Target: DUF402 domain-containing protein from Ferroacidibacillus organovorans

Target sequence: MPEGRVYAERCKMDGWLRAATDEPDGSWQLVSRKFDGAVHRIWSHALPSLWQGAARDAPDYVFLIPAQTRVVERNGESWVRPYPVLACFECRSLVQSMVLLQPEGPQFYCNAYTDLRVDDEHKTISFVDMDLDVFVDREGKIELLDRGEFALHARRHSYPIELCRQIEIDIKKTIKDVKQRRGAFSLLT

Starting minibinder sequence: MSRRLSSAERADRFDRAGIRAARRAPRTPAARRRNIRRSLQVLAAMAPPGVQVFDPDGRPVSPAS

Every structure and binding outcome described here was predicted by computation, not measured.

## F54Y/D55E

Variant F54Y/D55E behaved in the predictions as a binder about equivalent to the starting design, which was kept. In the binder's C-terminal loop, Y54 reproduced the backbone hydrogen bond to target L50 and the contact with target Q52, neither of which needs the added hydroxyl. Neither acid at position 55 engaged the target consistently.

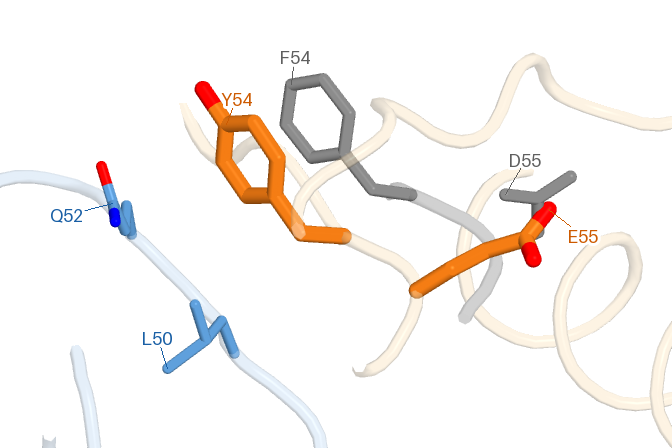
F54Y/D55E near target L50 and Q52, with old side chains in gray, new ones in orange and target residues in blue. The close-ups each come from a single predicted structure, whose polar contacts are dashed; the text counts only contacts that most of the models share.

## S39R/L43M

In the S39R/L43M variant, predicted recognition of the target was poorer than in the starting design, and the binder took a different pose. In helix 2, S39 had rested against target P66 and P84 and hydrogen-bonded to the A67 backbone, whereas R39 only grazed P24 and D25. M43 met target L47 and P66 instead of L86 and L101. Arginine may have been too long for the serine's site.

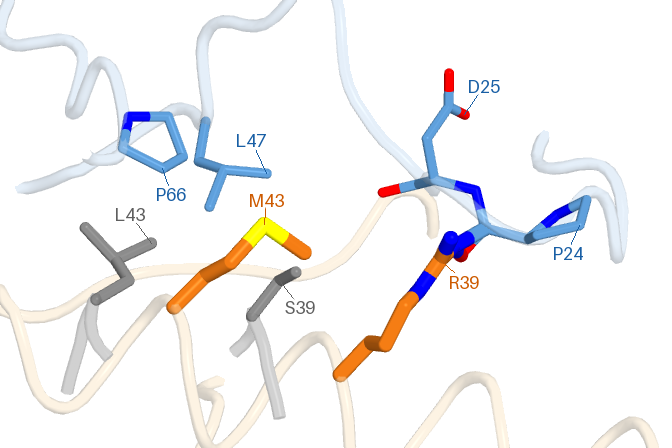
S39R/L43M with target P24, D25, L47 and P66, the old binder superimposed on the new pose.

## G18F/N35Q

The G18F/N35Q variant was predicted to bind more tightly than the starting design and became the best design so far. Replacing a loop glycine that had no stable contact, F18 lay against target P82. In helix 2, the longer Q35 reached target A67 as well as Q68. The pose shifted, and binder I36 picked up target D25. The added contact surface probably helped, though neither mutation was tested alone.

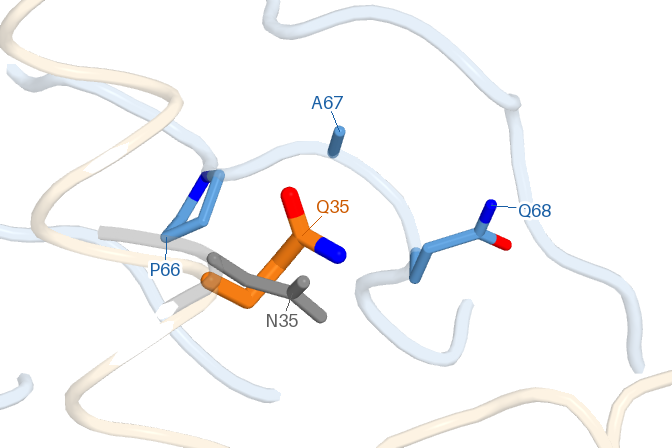
N35Q beside target P66, A67 and Q68.

## R20M/A21D

Variant R20M/A21D behaved as an improved binder in the model and was carried forward as the best design so far. M20 kept the loop's backbone hydrogen bond to target V80 and added contact with P82, a nonpolar surface suited to methionine. D21, like the alanine, only brushed V80. Binder F18 gave up P82 and D15 lost its hydrogen bond to target Y83, but helix 1 gained: S7 bonded to the target's D146 backbone, A8 met R147, and R10 paired with E143. The benefit may therefore have been partly indirect.

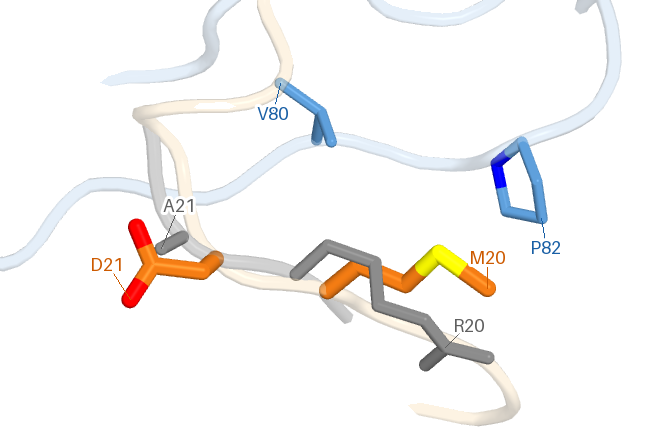
R20M/A21D beside target V80 and P82.

## A22V/R32E

In the A22V/R32E variant, modelled recognition was far poorer than in the best design so far. R32, in helix 2, had formed a salt bridge with target E23 and lain against H45, hydrogen-bonding to it. E32 did none of this, plausibly because E23 repelled it. Loop residue 22 moved from target S78 and W79 to V80 as the pose shifted, and helix 1 lost contacts.

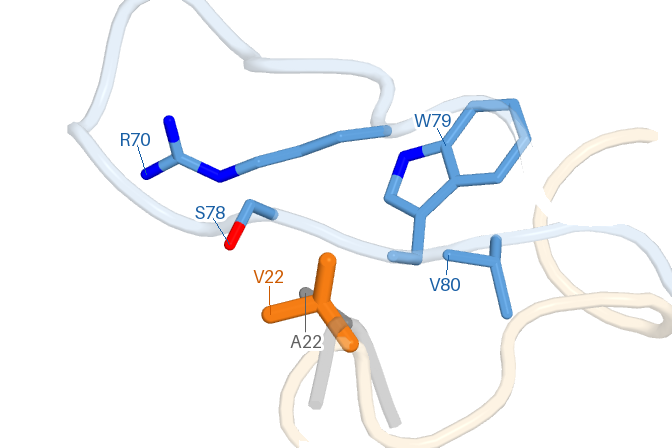
A22V with target R70, S78, W79 and V80.

## S39Q/L40A

The S39Q/L40A variant was predicted to bind much less tightly than the best design so far. No reliable pose emerged, so its contacts could not be read. Glutamine may have crowded the serine's site between target P66 and P84, while alanine removed the helix 2 side chain that had covered target L64.

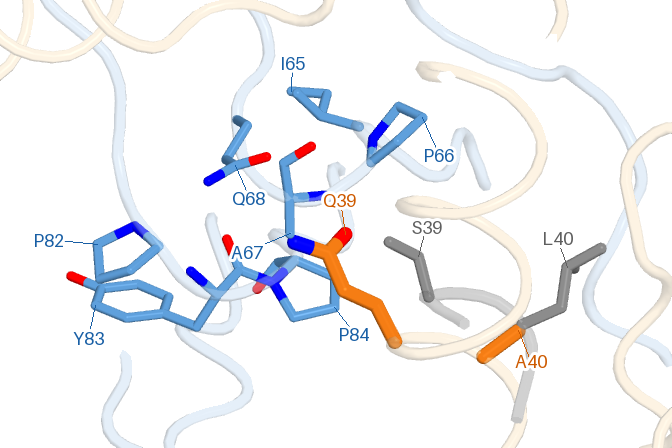
S39Q/L40A overlaid on the earlier design's pose, near target P66, A67 and P84.

## F18M/R32S

Variant F18M/R32S behaved computationally as a severely compromised binder and could not be placed with confidence. In the best design so far, F18 lay against target Y83, and R32 held target E23 and H45. Loss of the aromatic ring, the salt bridge or both could account for the result.

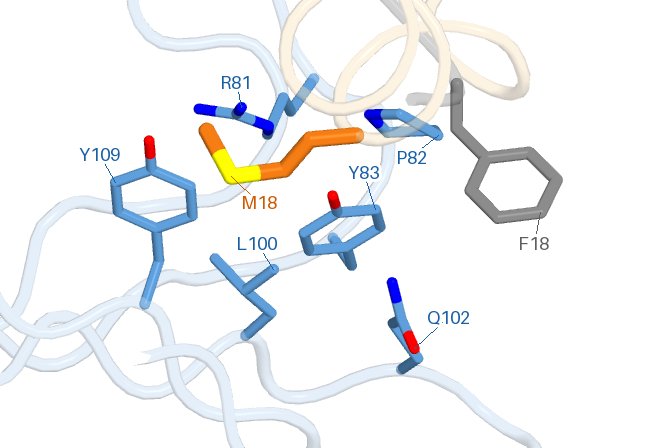
F18M overlaid on the earlier design's pose, near target P82, Y83 and Q102.

## A22K/R24D

In the A22K/R24D variant, predicted recognition was much poorer than in the best design so far. K22 kept target S78 but lost W79. R24 had only skimmed target Q68 and V80, while D24 made a backbone hydrogen bond to Q68. That gain came with lost helix 1 contacts to target Y109, D146 and R147, suggesting that changes in this loop can unsettle the neighboring helix.

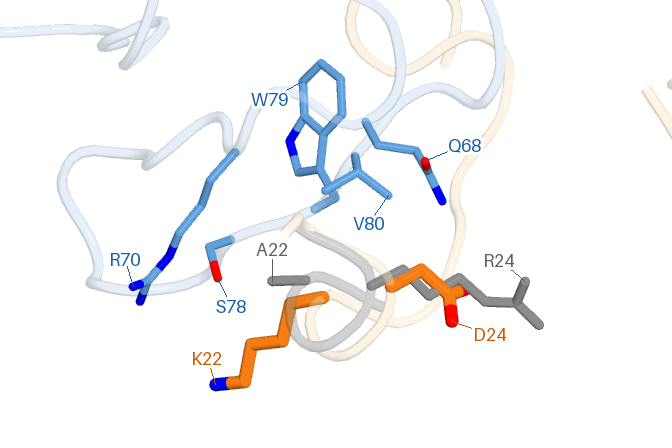
A22K/R24D with target Q68, R70, S78, W79 and V80.

## Q35I/S39Y

The Q35I/S39Y variant was expected to bind far less tightly than the best design so far, and its pose was uncertain. Isoleucine could not supply the side-chain hydrogen bond that Q35 had made to target Q68. One helical turn away, tyrosine was probably too bulky for the site between target P66 and P84.

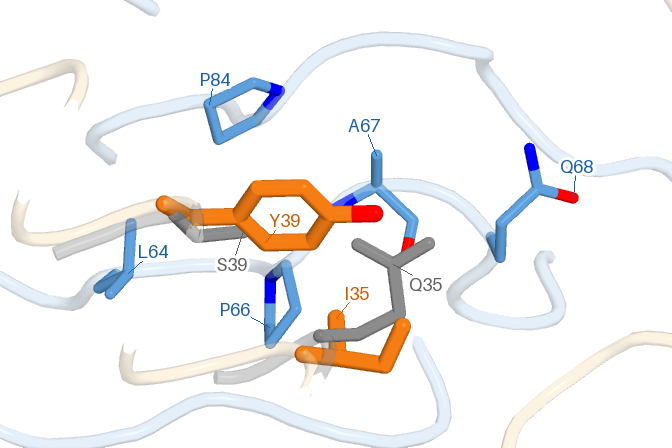
Q35I/S39Y with target L64, P66, A67, Q68 and P84.

## M20R/Q35R

Variant M20R/Q35R behaved as a heavily compromised binder in the predictions, with no dependable pose. Long, charged side chains replaced M20, which had touched target P82, and Q35, which had fitted against target A67 and Q68. Arginine at position 20 had been compatible with a defined pose earlier, so suspicion fell more on R35 or the combination.

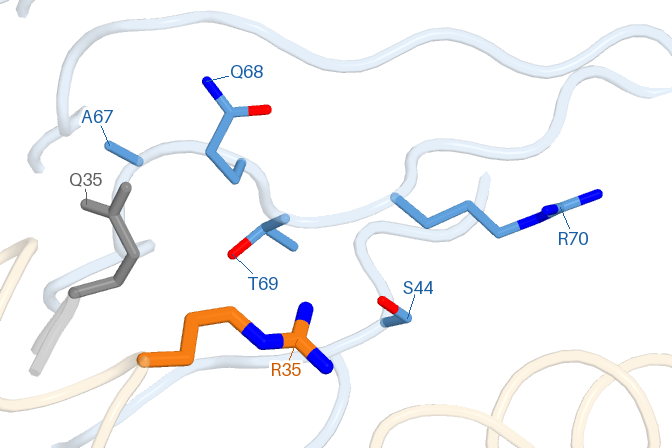
Q35R near target A67, Q68, T69 and R70.

## A25L/R32H

In the A25L/R32H variant, computed recognition was far poorer than in the best design so far. L25 made fuller contact with target Q68, T69, R70 and V80 than the loop alanine had. H32 still touched target H45 but lost both the hydrogen bond to it and the salt bridge with E23. Binder R16 and Q35 also lost their bonds to target E77 and Q68, respectively. The extra surface apparently did not offset these polar losses.

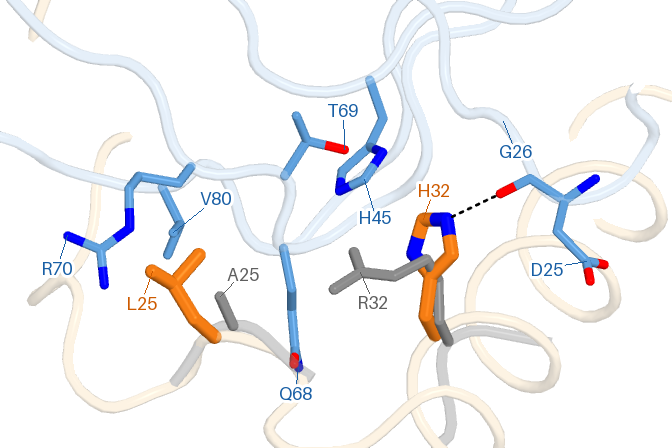
A25L/R32H with target H45, Q68, T69, R70 and V80.

## I19W/V51I

The I19W/V51I variant was predicted to bind less tightly than the best design so far. Both enlarged loop residues kept their partners, target W79 for position 19 and target W51 for position 51, without finding new ones. Helix 1 lost contacts with target L145, D146 and R147, which the local contacts did not explain.

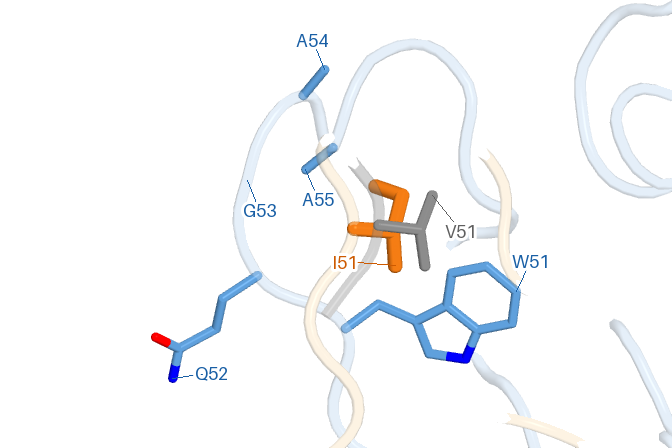
V51I beside target W51, Q52 and G53.

## F14D/M20R

Variant F14D/M20R behaved as a compromised binder in the model. In helix 1, F14 had nestled among target Y109, F135, E143 and L145, but D14 made no lasting contact. A short acid is a poor match for a largely hydrophobic patch bordered by a glutamate. R20 kept the backbone bond to target V80 but lost P82, and helix 1 rearranged its contacts.

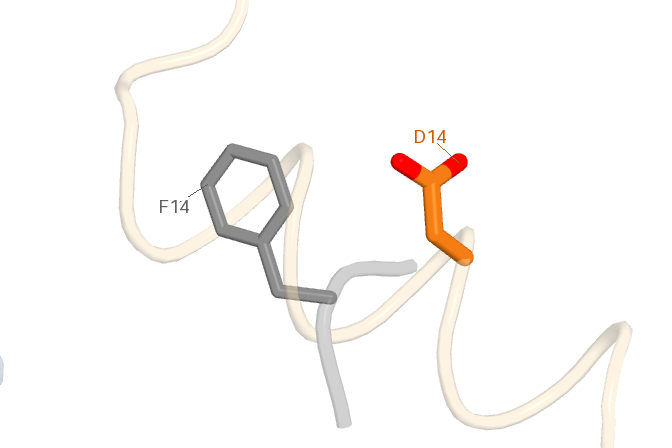
F14D, with the old binder superimposed on the new pose and no target residue near enough to draw.

## F14Q/R32A

In the F14Q/R32A variant, predicted recognition was poorer than in the best design so far. Neutral Q14 also left the patch around target Y109 and F135, suggesting that the site needs a hydrophobic side chain and not merely an uncharged one. A32 gave up target E23 and H45, so the cost could not be assigned to either mutation alone.

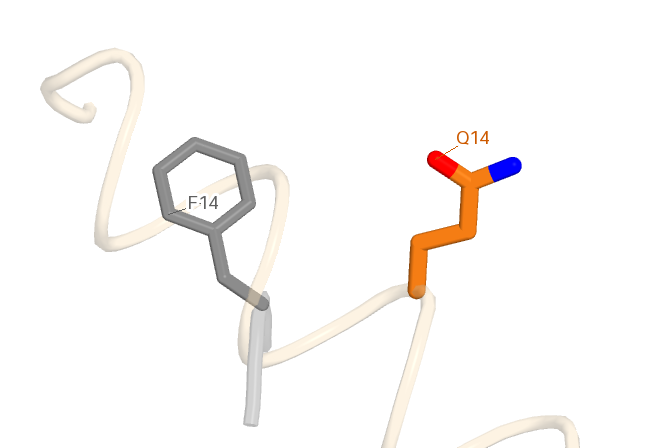
F14Q, with the old binder overlaid on the new pose and no target residue within drawing range.

## A11G/S39G

The A11G/S39G variant was computed to bind less tightly than the best design so far. In helix 1, A11 had touched target L145 and R147 and made a backbone hydrogen bond to Y109, all of which G11 lost. G39 only grazed target L64 and P84 and lacked the bond to A67. Even these small side chains seemed to contribute, and glycine may also have loosened both helices.

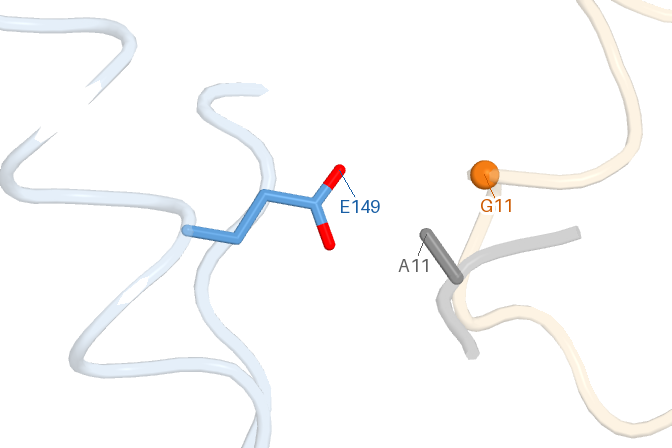
A11G near target E149, with the old binder superimposed on the new pose.

## M46W/F54M

Variant M46W/F54M behaved as a compromised binder in the predictions. In helix 2, W46 kept the methionine's contacts with target L101, G105 and P106 and added L187, but binder L43 lost L101, possibly displaced by the large ring. M54 preserved the backbone bond to target L50 while its side chain moved from target Q52 to L50.

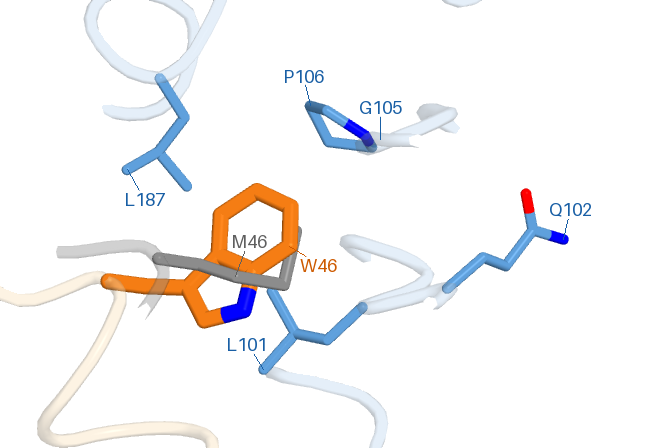
M46W with target L101, Q102, G105, P106 and L187.

## A17S/M46R

In the A17S/M46R variant, modelled recognition was far poorer than in the best design so far. Loop residue S17 lost the backbone hydrogen bond that alanine had made to target Y83. R46 retained target L101 but not G105 or P106, consistent with a charged group fitting poorly on this nonpolar surface. Helix 1 also lost contacts with target R147.

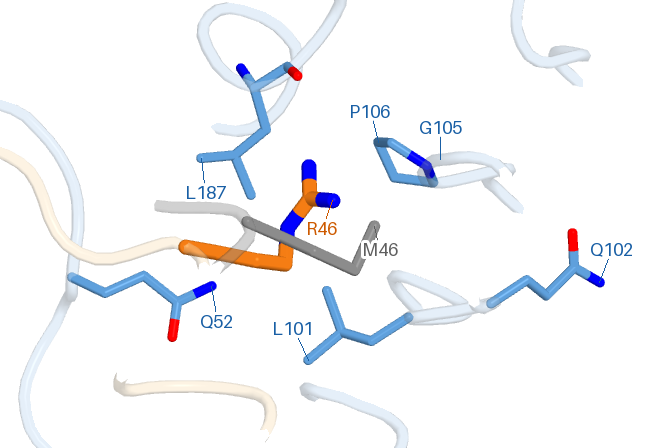
M46R with target L101, G105, P106 and L187.

## Final design

The best design overall carried G18F/R20M/A21D/N35Q. It was predicted to bind far better than the starting design, with a confidently modelled interface.

Final sequence: MSRRLSSAERADRFDRAFIMDARRAPRTPAARRRQIRRSLQVLAAMAPPGVQVFDPDGRPVSPAS

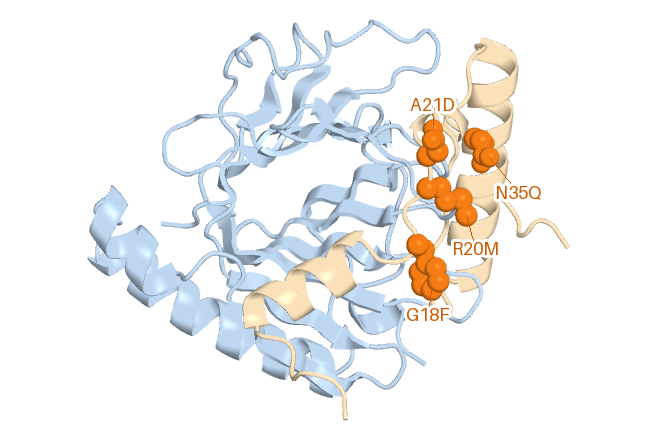
The final complex, with the target in pale blue, the binder in pale orange and side chains that differ from the start as orange spheres.

## What the target wants from a binder

Because mutations came in pairs, preferences at single positions are inferences. In helix 1, the predictions favored an aromatic F14 against target Y109, F135 and L145, with alanine at 11. Charged residues surrounded them: binder R10 paired with target E143, D15 with R41, R81 and R147, and R16 with E73 and E77. In the following loop, they favored F18, I19 and M20 against target Y83, W79 and P82, respectively, and a small A22 beside S78 and W79.

In helix 2, they favored arginine at 32 for target E23 and H45, glutamine at 35 for Q68, and serine at 39 between P66 and P84. Aliphatic I36, L40, V42, L43 and M46 covered the target's nonpolar surface. The C-terminal loop attached largely through backbone hydrogen bonds and tolerated F54Y/D55E.

The predictions disfavored variants that replaced R32 or S39, made position 14 polar, enlarged A22, or put tryptophan or arginine at 46. Extra bulk or a new local contact was no advantage when established contacts elsewhere were lost.